The binder covers a surface of Streptococcus pyogenes holo-[acyl-carrier-protein] synthase made of helices, a neighbouring loop and a stretch of strand.

Target sequence: MIVGHGIDLQEISAIEKVYQRNPRFAQKILTEQELAIFESFPYKRRLSYLAGRWSGKEAFAKAIGTGIGRLTFQDIEILNDVRGCPILTKSPFKGNSFISISHSGNYVQASVILEDKK

Starting minibinder, 94 residues: SKRLKKLKRLAKKYGKKFLKKAGIPKSDPDYQEMLKDFMRVMSSLPSITKEEHAEIAELKLLPKIQRKLGKEYTDKDLVKDFNEQYDKVAKEFN

Predicted structure:
């Protein structure tokens, strides 16, 4: 049974502006594993990756709602499977979690669906 | 838990003042969503700085405010208005 759905749309240029003013912003949003991947990319791809992970974590927060207490960016991790598809590898949700991230021009969109196992 | 309830009360109180100062009326259909955004930013980790709180507020709130008020409400205006209320929350919370 689907118990949550969240969508987030984010301008990559807004992420760039914040990152340029404070590069440590990425360290606060990204987990250690995500940060290592981020730092392996050329600059343009870094911004796309950061915006995607930001948007994915925002979409997750929307899907889980307000009943979980304080949710931090470090409590959510989004990596890729062997096919390159994004997956939630760390979250406070005990059921099944599904994520999709799409990029188009200056925008990134993330969608999160939460499914109760019972 | 009782400290989290205190933080939520303060974040709501000063979130309403933030929206009033920005020029967003309570009758706005998105008022409650924007208030919730403010409260979520204020409830962020103790490990982030005041500057980082303001950056998150900019990402979440500035596009919504500008959609209603136009581009004359700038990122500088948001940071100023947000930091004013952040300081009040931090002072009363401690």
């Amino acid at each position: 049974m689907i118990v949550g759905h969240g969508i987030d749309l984010q301008e990559i240029s807004a992420i760039e502006k914040v990152y340029q003013r404070n590069p440590r912003f990425a360290q606060k949003i990204l987990t250690e594993q995500e940060l290592a991947i981020f730092e392996s990319f050329p600059y343009k791809r870094r911004l796309s990756y950061l915006a995607g992970r930001w948007s994915g974590k925002e979409a997750f927060a929307k899907a889980i709602g307000t009943g979980i207490g304080r949710l931090t960016f470090q409590d959510i991790e989004i990596l890729n499977d062997v096919r390159g598809c994004p997956i939630l590898t760390k979250s406070p949700f005990k059921g099944n979690s599904f994520i999709s991230i799409s990029h188009s021009g200056n925008y990134v969109q993330a969608s999160v669906i939460l499914e109760d196992k019972k | 838990s009782k400290r989290l309830k205190k933080l939520k009360r303060l974040a709501k109180k000063y979130g309403k003042k933030f929206l009033k100062k920005a020029g967003i009326p309570k009758s706005d259909p998105d008022y409650q969503e924007m208030l919730k955004d403010f409260m979520r930013v204020m409830s962020s980790l103790p490990s982030i700085t005041k500057e980082e709180h303001a950056e998150i507020a900019e990402l979440k709130l500035l596009p919504k405010i500008q959609r209603k008020l136009g581009k004359e409400y700038t990122d500088k205006d948001l940071v100023k208005d947000f930091n004013e209320q952040y300081d009040k929350v931090a002072k009363e919370f401690n």

All structures and outcomes here are computed predictions of the interface, untested by experiment. Each trial makes replacements in the binder and is compared with the running best, initially the starting design.

What does L4I/I48K/K60Y do, when L4 rests on target R70, I48 rests on target K28, and K60 forms a salt bridge with target E58?

Prediction: It is predicted to destabilize the complex and is dropped. No reliable pose emerges. Losing the salt bridge or placing lysine near target K28 could each be responsible.

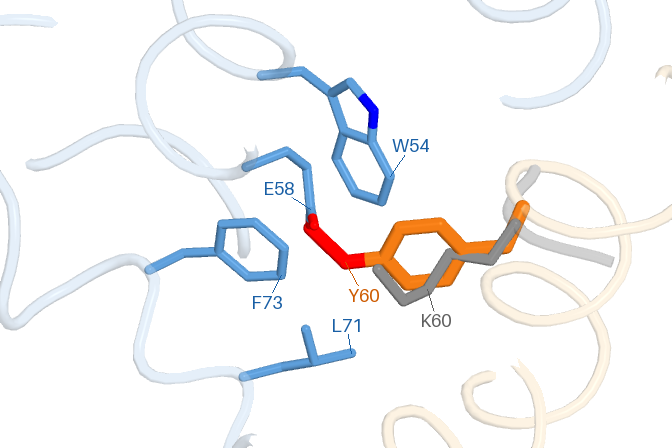
K60Y beside target W54, E58, L71 and F73, with the old side chain gray, the new one orange and target residues blue. In every panel, a dashed line is a polar contact in that particular model; only those that persist from model to model count as bonds in the text.

Binder E55 touches target V18 and hydrogen-bonds to N22, while binder E58 pairs with target R21. What follows from E55K/E58G?

Prediction: Predicted affinity is far lower, and the binder's placement is uncertain. Removing acids and adding lysine probably suits this basic patch poorly, and glycine may loosen the binder's third helix.

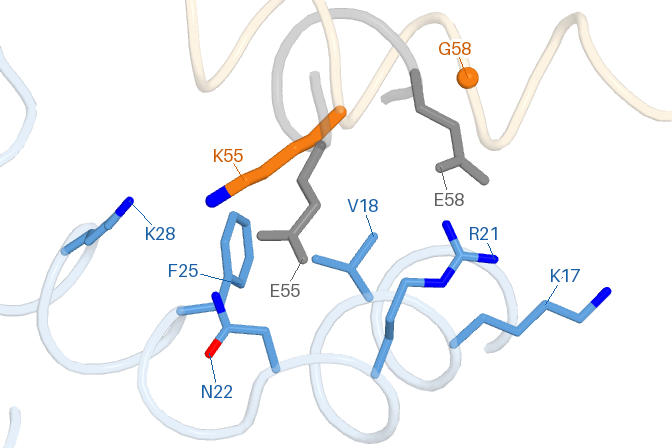
E55K/E58G near target V18, R21, N22 and K28.

How does P46E/L59Y fare, given that P46 has no lasting contact and L59 sits among target A14, I15, V18, F25 and W54?

Prediction: The pair is predicted to destabilize the complex, leaving no dependable pose. Tyrosine may be too large for that hydrophobic pocket, though the loop replacement could contribute.

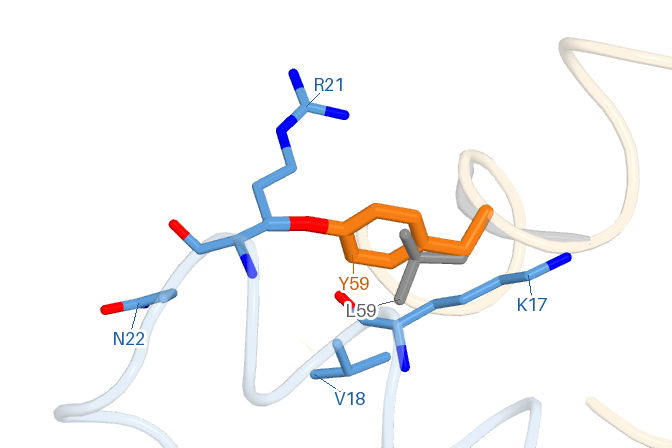
L59Y near target K17, V18, R21 and N22, with the old binder overlaid on the new pose.

What about E58W/L59T, which replaces the partner of target R21 and the same pocket leucine?

Prediction: Predicted affinity is lower, with no trustworthy contacts to inspect. A hydroxyl in a hydrophobic pocket and a lost salt bridge are both plausible costs.

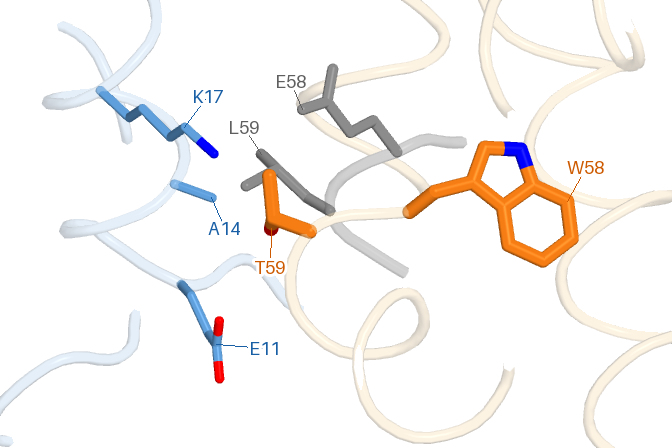
E58W/L59T near target E11, A14 and K17, with the old binder overlaid on the new pose.

In the binder's loop, P46 has no steady partner and S47 makes a backbone hydrogen bond with target K28. What does P46G/S47L do?

Prediction: Predicted affinity is about the same, so the starting design remains the running best. The binder shifts and L47 meets target R70 and T72, perhaps offsetting lost contacts with target K28 and K17.

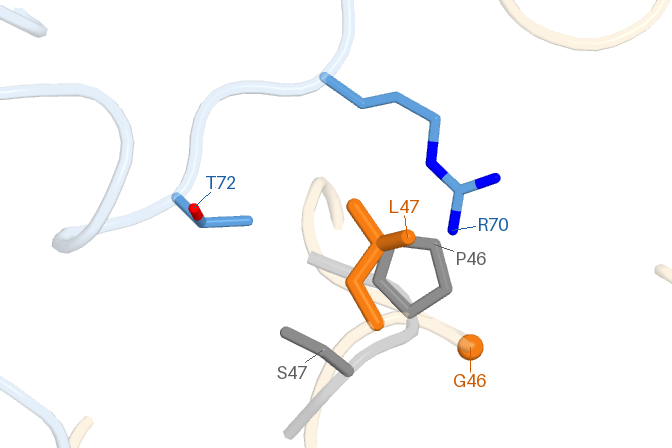
P46G/S47L beside target R70 and T72, with the old binder overlaid on the new pose.

What happens with E55W/E58T, replacing the glutamates that face target V18, N22 and R21?

Prediction: Predicted affinity hardly moves, and neither is kept. In a shifted pose, W55 spreads over target V18, N22, R24, F25 and K28, and T58 touches target V18. That packing may compensate for lost salt bridges, including those of binder K60 and D75.

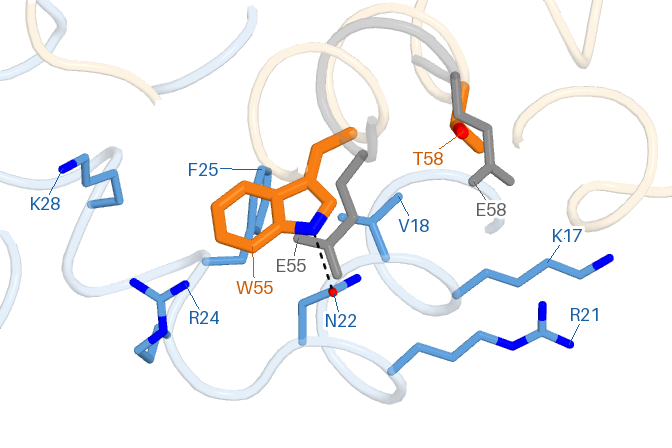
E55W/E58T among target V18, R21, N22, R24, F25 and K28.

Binder S47, I48 and E52 all contact target K28. What comes of S47Q/I48E/E52G?

Prediction: Predicted affinity is slightly higher, making this the running best. Q47 and E48 find no steady partner, G52 only grazes target K28, and binder I56 gains contact with target F73. The contacts do not clearly explain the small gain.

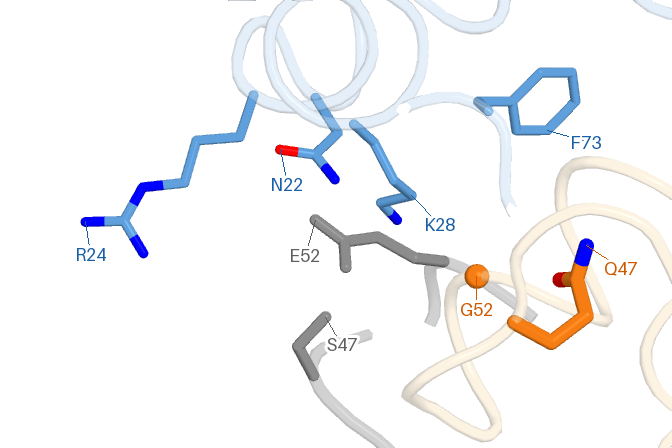
S47Q and E52G near target N22, R24, K28 and F73.

What does I56F/L59V do in the third helix, where I56 touches target W54 and F73 and L59 occupies the hydrophobic pocket?

Prediction: It is predicted to stabilize the complex greatly and is carried forward. F56 reaches target F25, K28 and I29 as well as W54 and F73. V59 retains target I15, V18, F25 and W54 and adds a backbone hydrogen bond with Q10. The ring probably fills space that isoleucine leaves open, while the smaller valine may let the helix settle, but their effects cannot be separated.

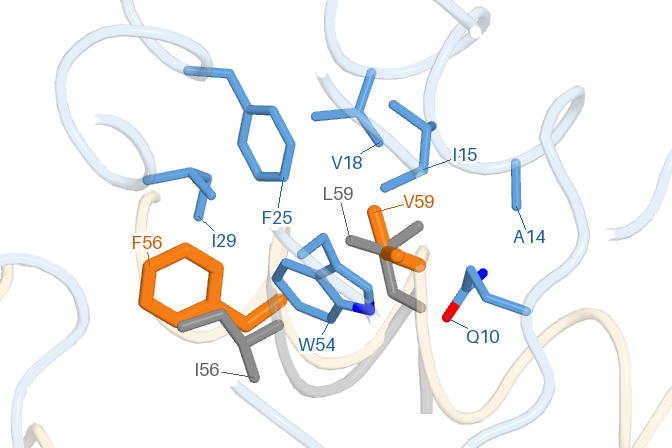
I56F/L59V among target Q10, I15, V18, F25, I29 and W54.

Binder M39 lies against target I68, and D75 pairs with target K17. How does M39E/D75L compare?

Prediction: Predicted affinity is essentially unchanged, and the running best stands. E39 has no lasting contact and L75 merely brushes target R21, suggesting that the old contacts are dispensable.

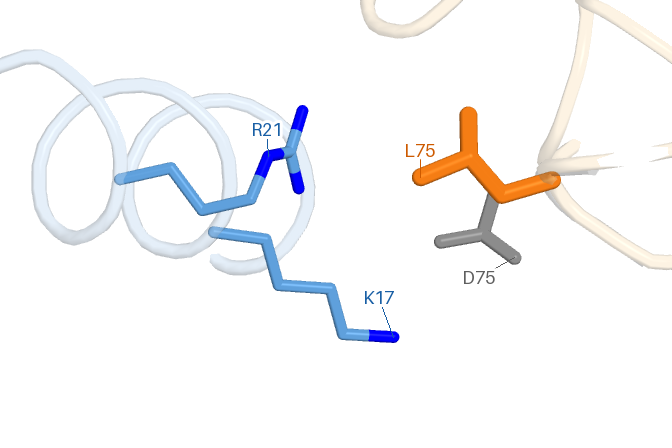
D75L beside target K17 and R21.

What about L4F/S43M, where L4 touches target I68 and R70, and S43 touches target I68 and shares a backbone hydrogen bond with G69?

Prediction: The complex is predicted to be about as stable, and the pair is set aside. F4 adds target G67, while M43 keeps target I68 without the hydrogen bond. Extra bulk along this target loop seems only to trade contacts.

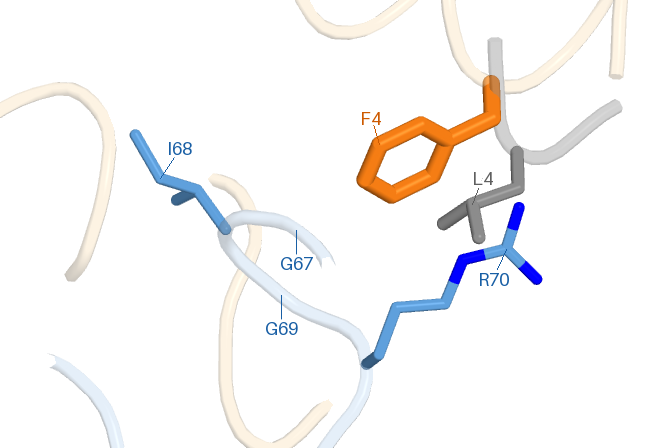
L4F beside target G67, I68, G69 and R70.

Binder L4 lies on that same loop, while E55 contacts target V18 and N22 and now pairs with K28. What does L4D/E55S bring?

Prediction: Predicted affinity stays level, and nothing is carried forward. D4 touches target I68 and S55 touches target F25. A new backbone hydrogen bond between binder L45 and target L71 may help balance the lost salt bridges.

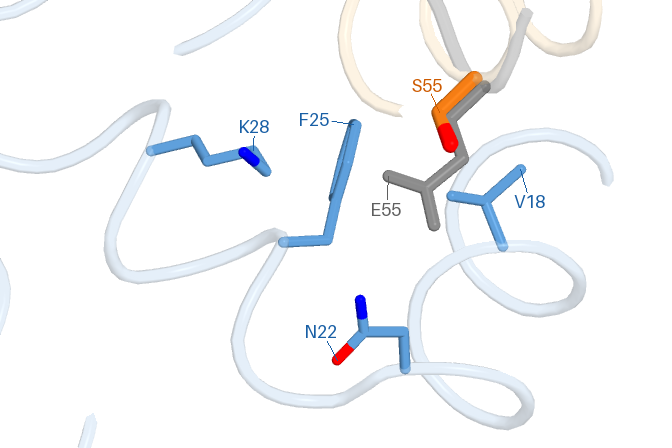
E55S near target V18, N22, F25 and K28.

What is the effect of L7M/V59Y, with L7 against target I68 and V59 in the pocket?

Prediction: It is predicted to destabilize the complex severely, and no convincing pose forms. Tyrosine at 59 again accompanies a loss, pointing to crowding, although L7M is not tested alone.

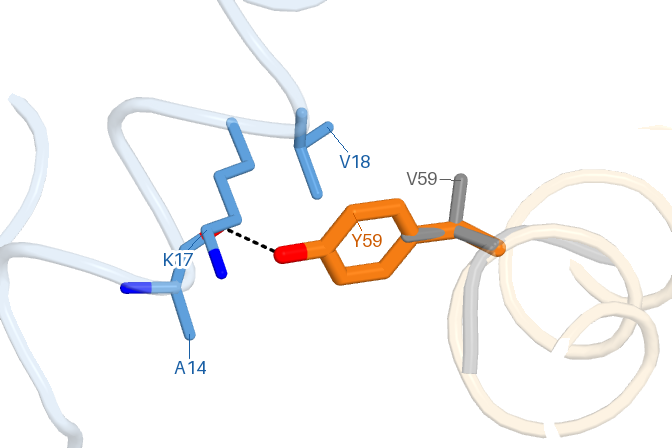
V59Y near target A14, K17 and V18, with the old binder overlaid on the new pose.

Binder S43 contacts target I68 and G69, while R67 and D75 form salt bridges with target E11 and K17. How does S43T/R67Y/D75Y fare?

Prediction: Predicted affinity is lower. T43 only skims target R70, Y67 has no steady partner, and Y75 rests on target R21. The new packing probably cannot repay the combined loss of charge pairs and the backbone bond with target G69.

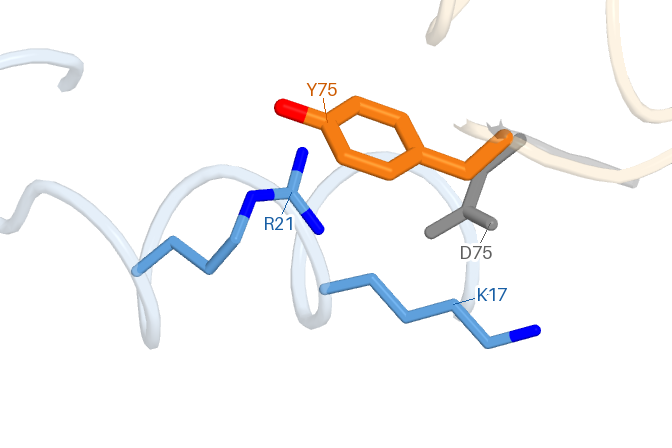
D75Y beside target K17 and R21.

What does A11V/M42A do at positions that only graze target I68?

Prediction: Predicted affinity is much the same, so the running best holds. V11 still just brushes target I68 and A42 makes no lasting contact, as might be expected of peripheral positions.

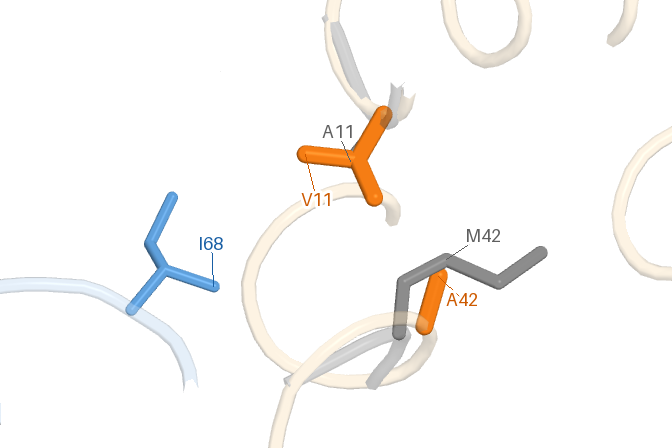
A11V/M42A near target I68.

Binder E58 touches target V18 and pairs with R21, next to binder V59 in the pocket. What follows from E58M/V59N?

Prediction: Predicted affinity is far lower, with no reliable placement. Burying a polar amide is the likelier cause, since the binder's glutamate is lost without penalty in E55W/E58T, but methionine may share the blame.

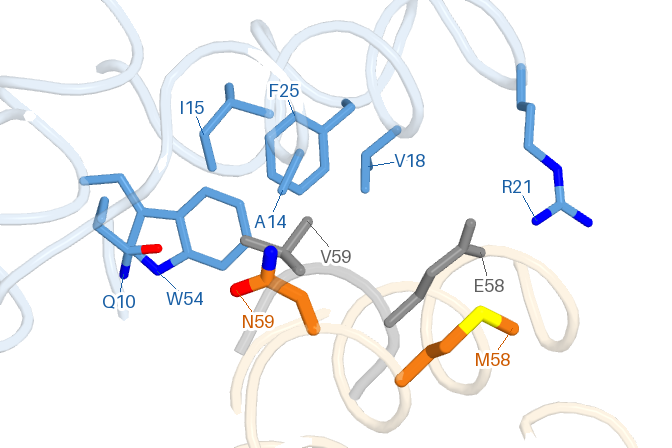
E58M/V59N among target I15, V18, R21, F25 and W54.

What about Q47S/G52D, where Q47 lightly brushes target G69 and T72, and G52 scarcely reaches target K28?

Prediction: The pair is predicted to stabilize the complex and joins the running best. S47 has no steady contact, while D52 lies against target K28 and takes over its salt bridge from binder E48. An acid anchored on the helix may hold that lysine better than one on a loop.

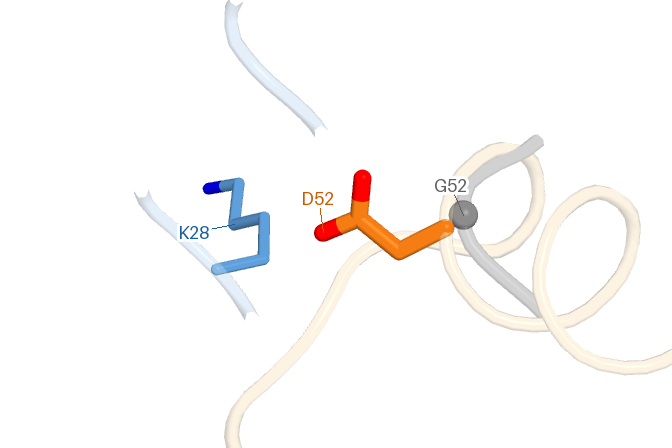
G52D beside target K28.

Binder P46 grazes target R70, and D75 pairs with target K17. What does P46G/D75L do?

Prediction: There is little change in predicted affinity, and neither is retained. G46 skims target R70 through F73, and L75 brushes target R21. New contacts from binder K8 to target T66 may offset the missing salt bridge.

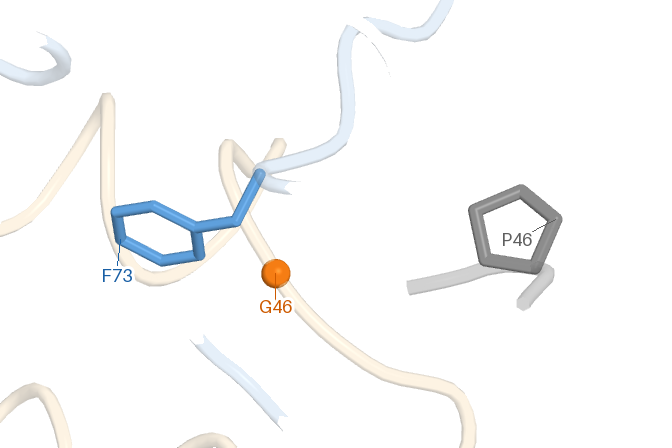
P46G near target F73, with the old binder overlaid on the new pose.

How does P46G/E48Y compare, with P46 grazing target R70 and E48 now lacking a steady partner?

Prediction: Predicted affinity is far higher, and this becomes the running best. Y48 hydrogen-bonds to the backbone of target K28 and F73 and rests on T72, while binder R40 gains a bond to the backbone of target L71. Tyrosine bridging these parts of the target is the likely reason, since the other P46G trials change little. G46 makes no lasting contact, but its flexibility may help position the ring.

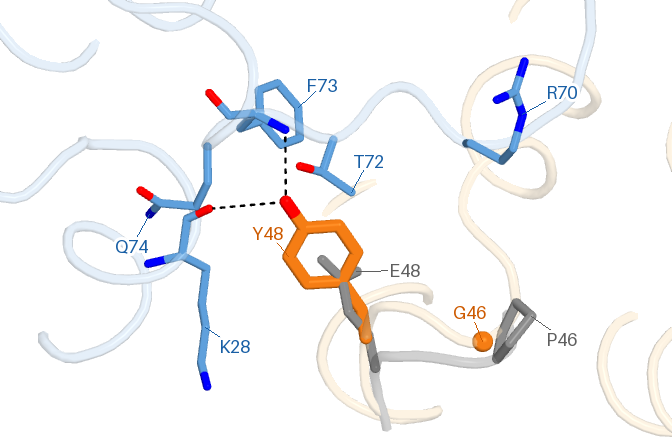
P46G/E48Y among target K28, R70, T72, F73 and Q74.

Binder M39 brushes target I68, D52 pairs with target K28, and E55 contacts target V18, N22 and F25. What comes of M39Y/D52E/E55Y?

Prediction: The set is predicted to destabilize the complex. Y39 meets target T66, E52 keeps the salt bridge, and Y55 touches target V18 and N22 without a hydrogen bond. Binder Y48 and R40 lose their bonds to the backbone of target K28 and L71, so the larger side chains may disturb the fit nearby.

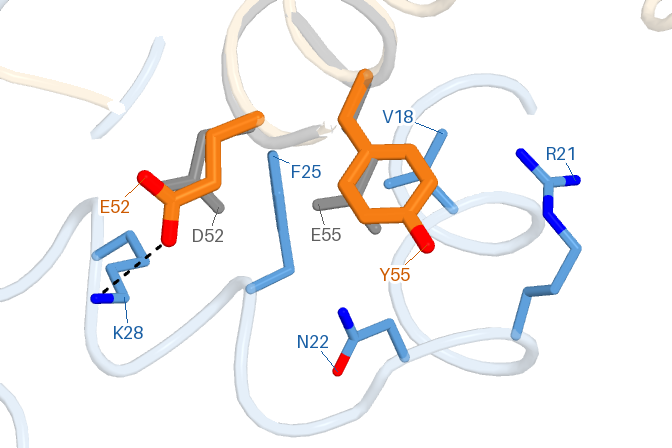
D52E and E55Y near target V18, R21, N22, F25 and K28.

The best design overall differs from the start by P46G/I48Y/E52D/I56F/L59V and has far higher predicted affinity, with a confidently modelled interface.

Final sequence: SKRLKKLKRLAKKYGKKFLKKAGIPKSDPDYQEMLKDFMRVMSSLGSYTKEDHAEFAEVKLLPKIQRKLGKEYTDKDLVKDFNEQYDKVAKEFN

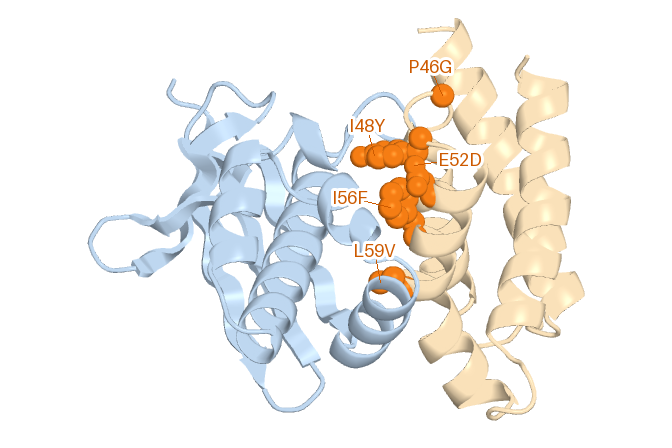
The final complex, with the target pale blue, the binder pale orange and side chains that differ from the start as orange spheres.

What does this target want from a binder?

The predictions favor a hydrophobic centre on the binder's third helix: phenylalanine at 56 against target F25, I29, W54 and F73, and compact, nonpolar valine at 59 against target I15, V18, F25 and W54. Beside it, they favor aspartate at 52 for target K28 and tyrosine at 48, with glycine at 46, to reach the target's backbone. Binder R40, E58, K60, R67 and D75 supply complementary charges around this centre, though some can be spared.

Because replacements come in groups, individual causes remain inferences. The predictions argue against bulky or polar residues at 59, lysines facing the basic patch around target R21 and K28, and stripping away several salt bridges without compensation. Extra bulk against the target loop around I68 brings no predicted benefit.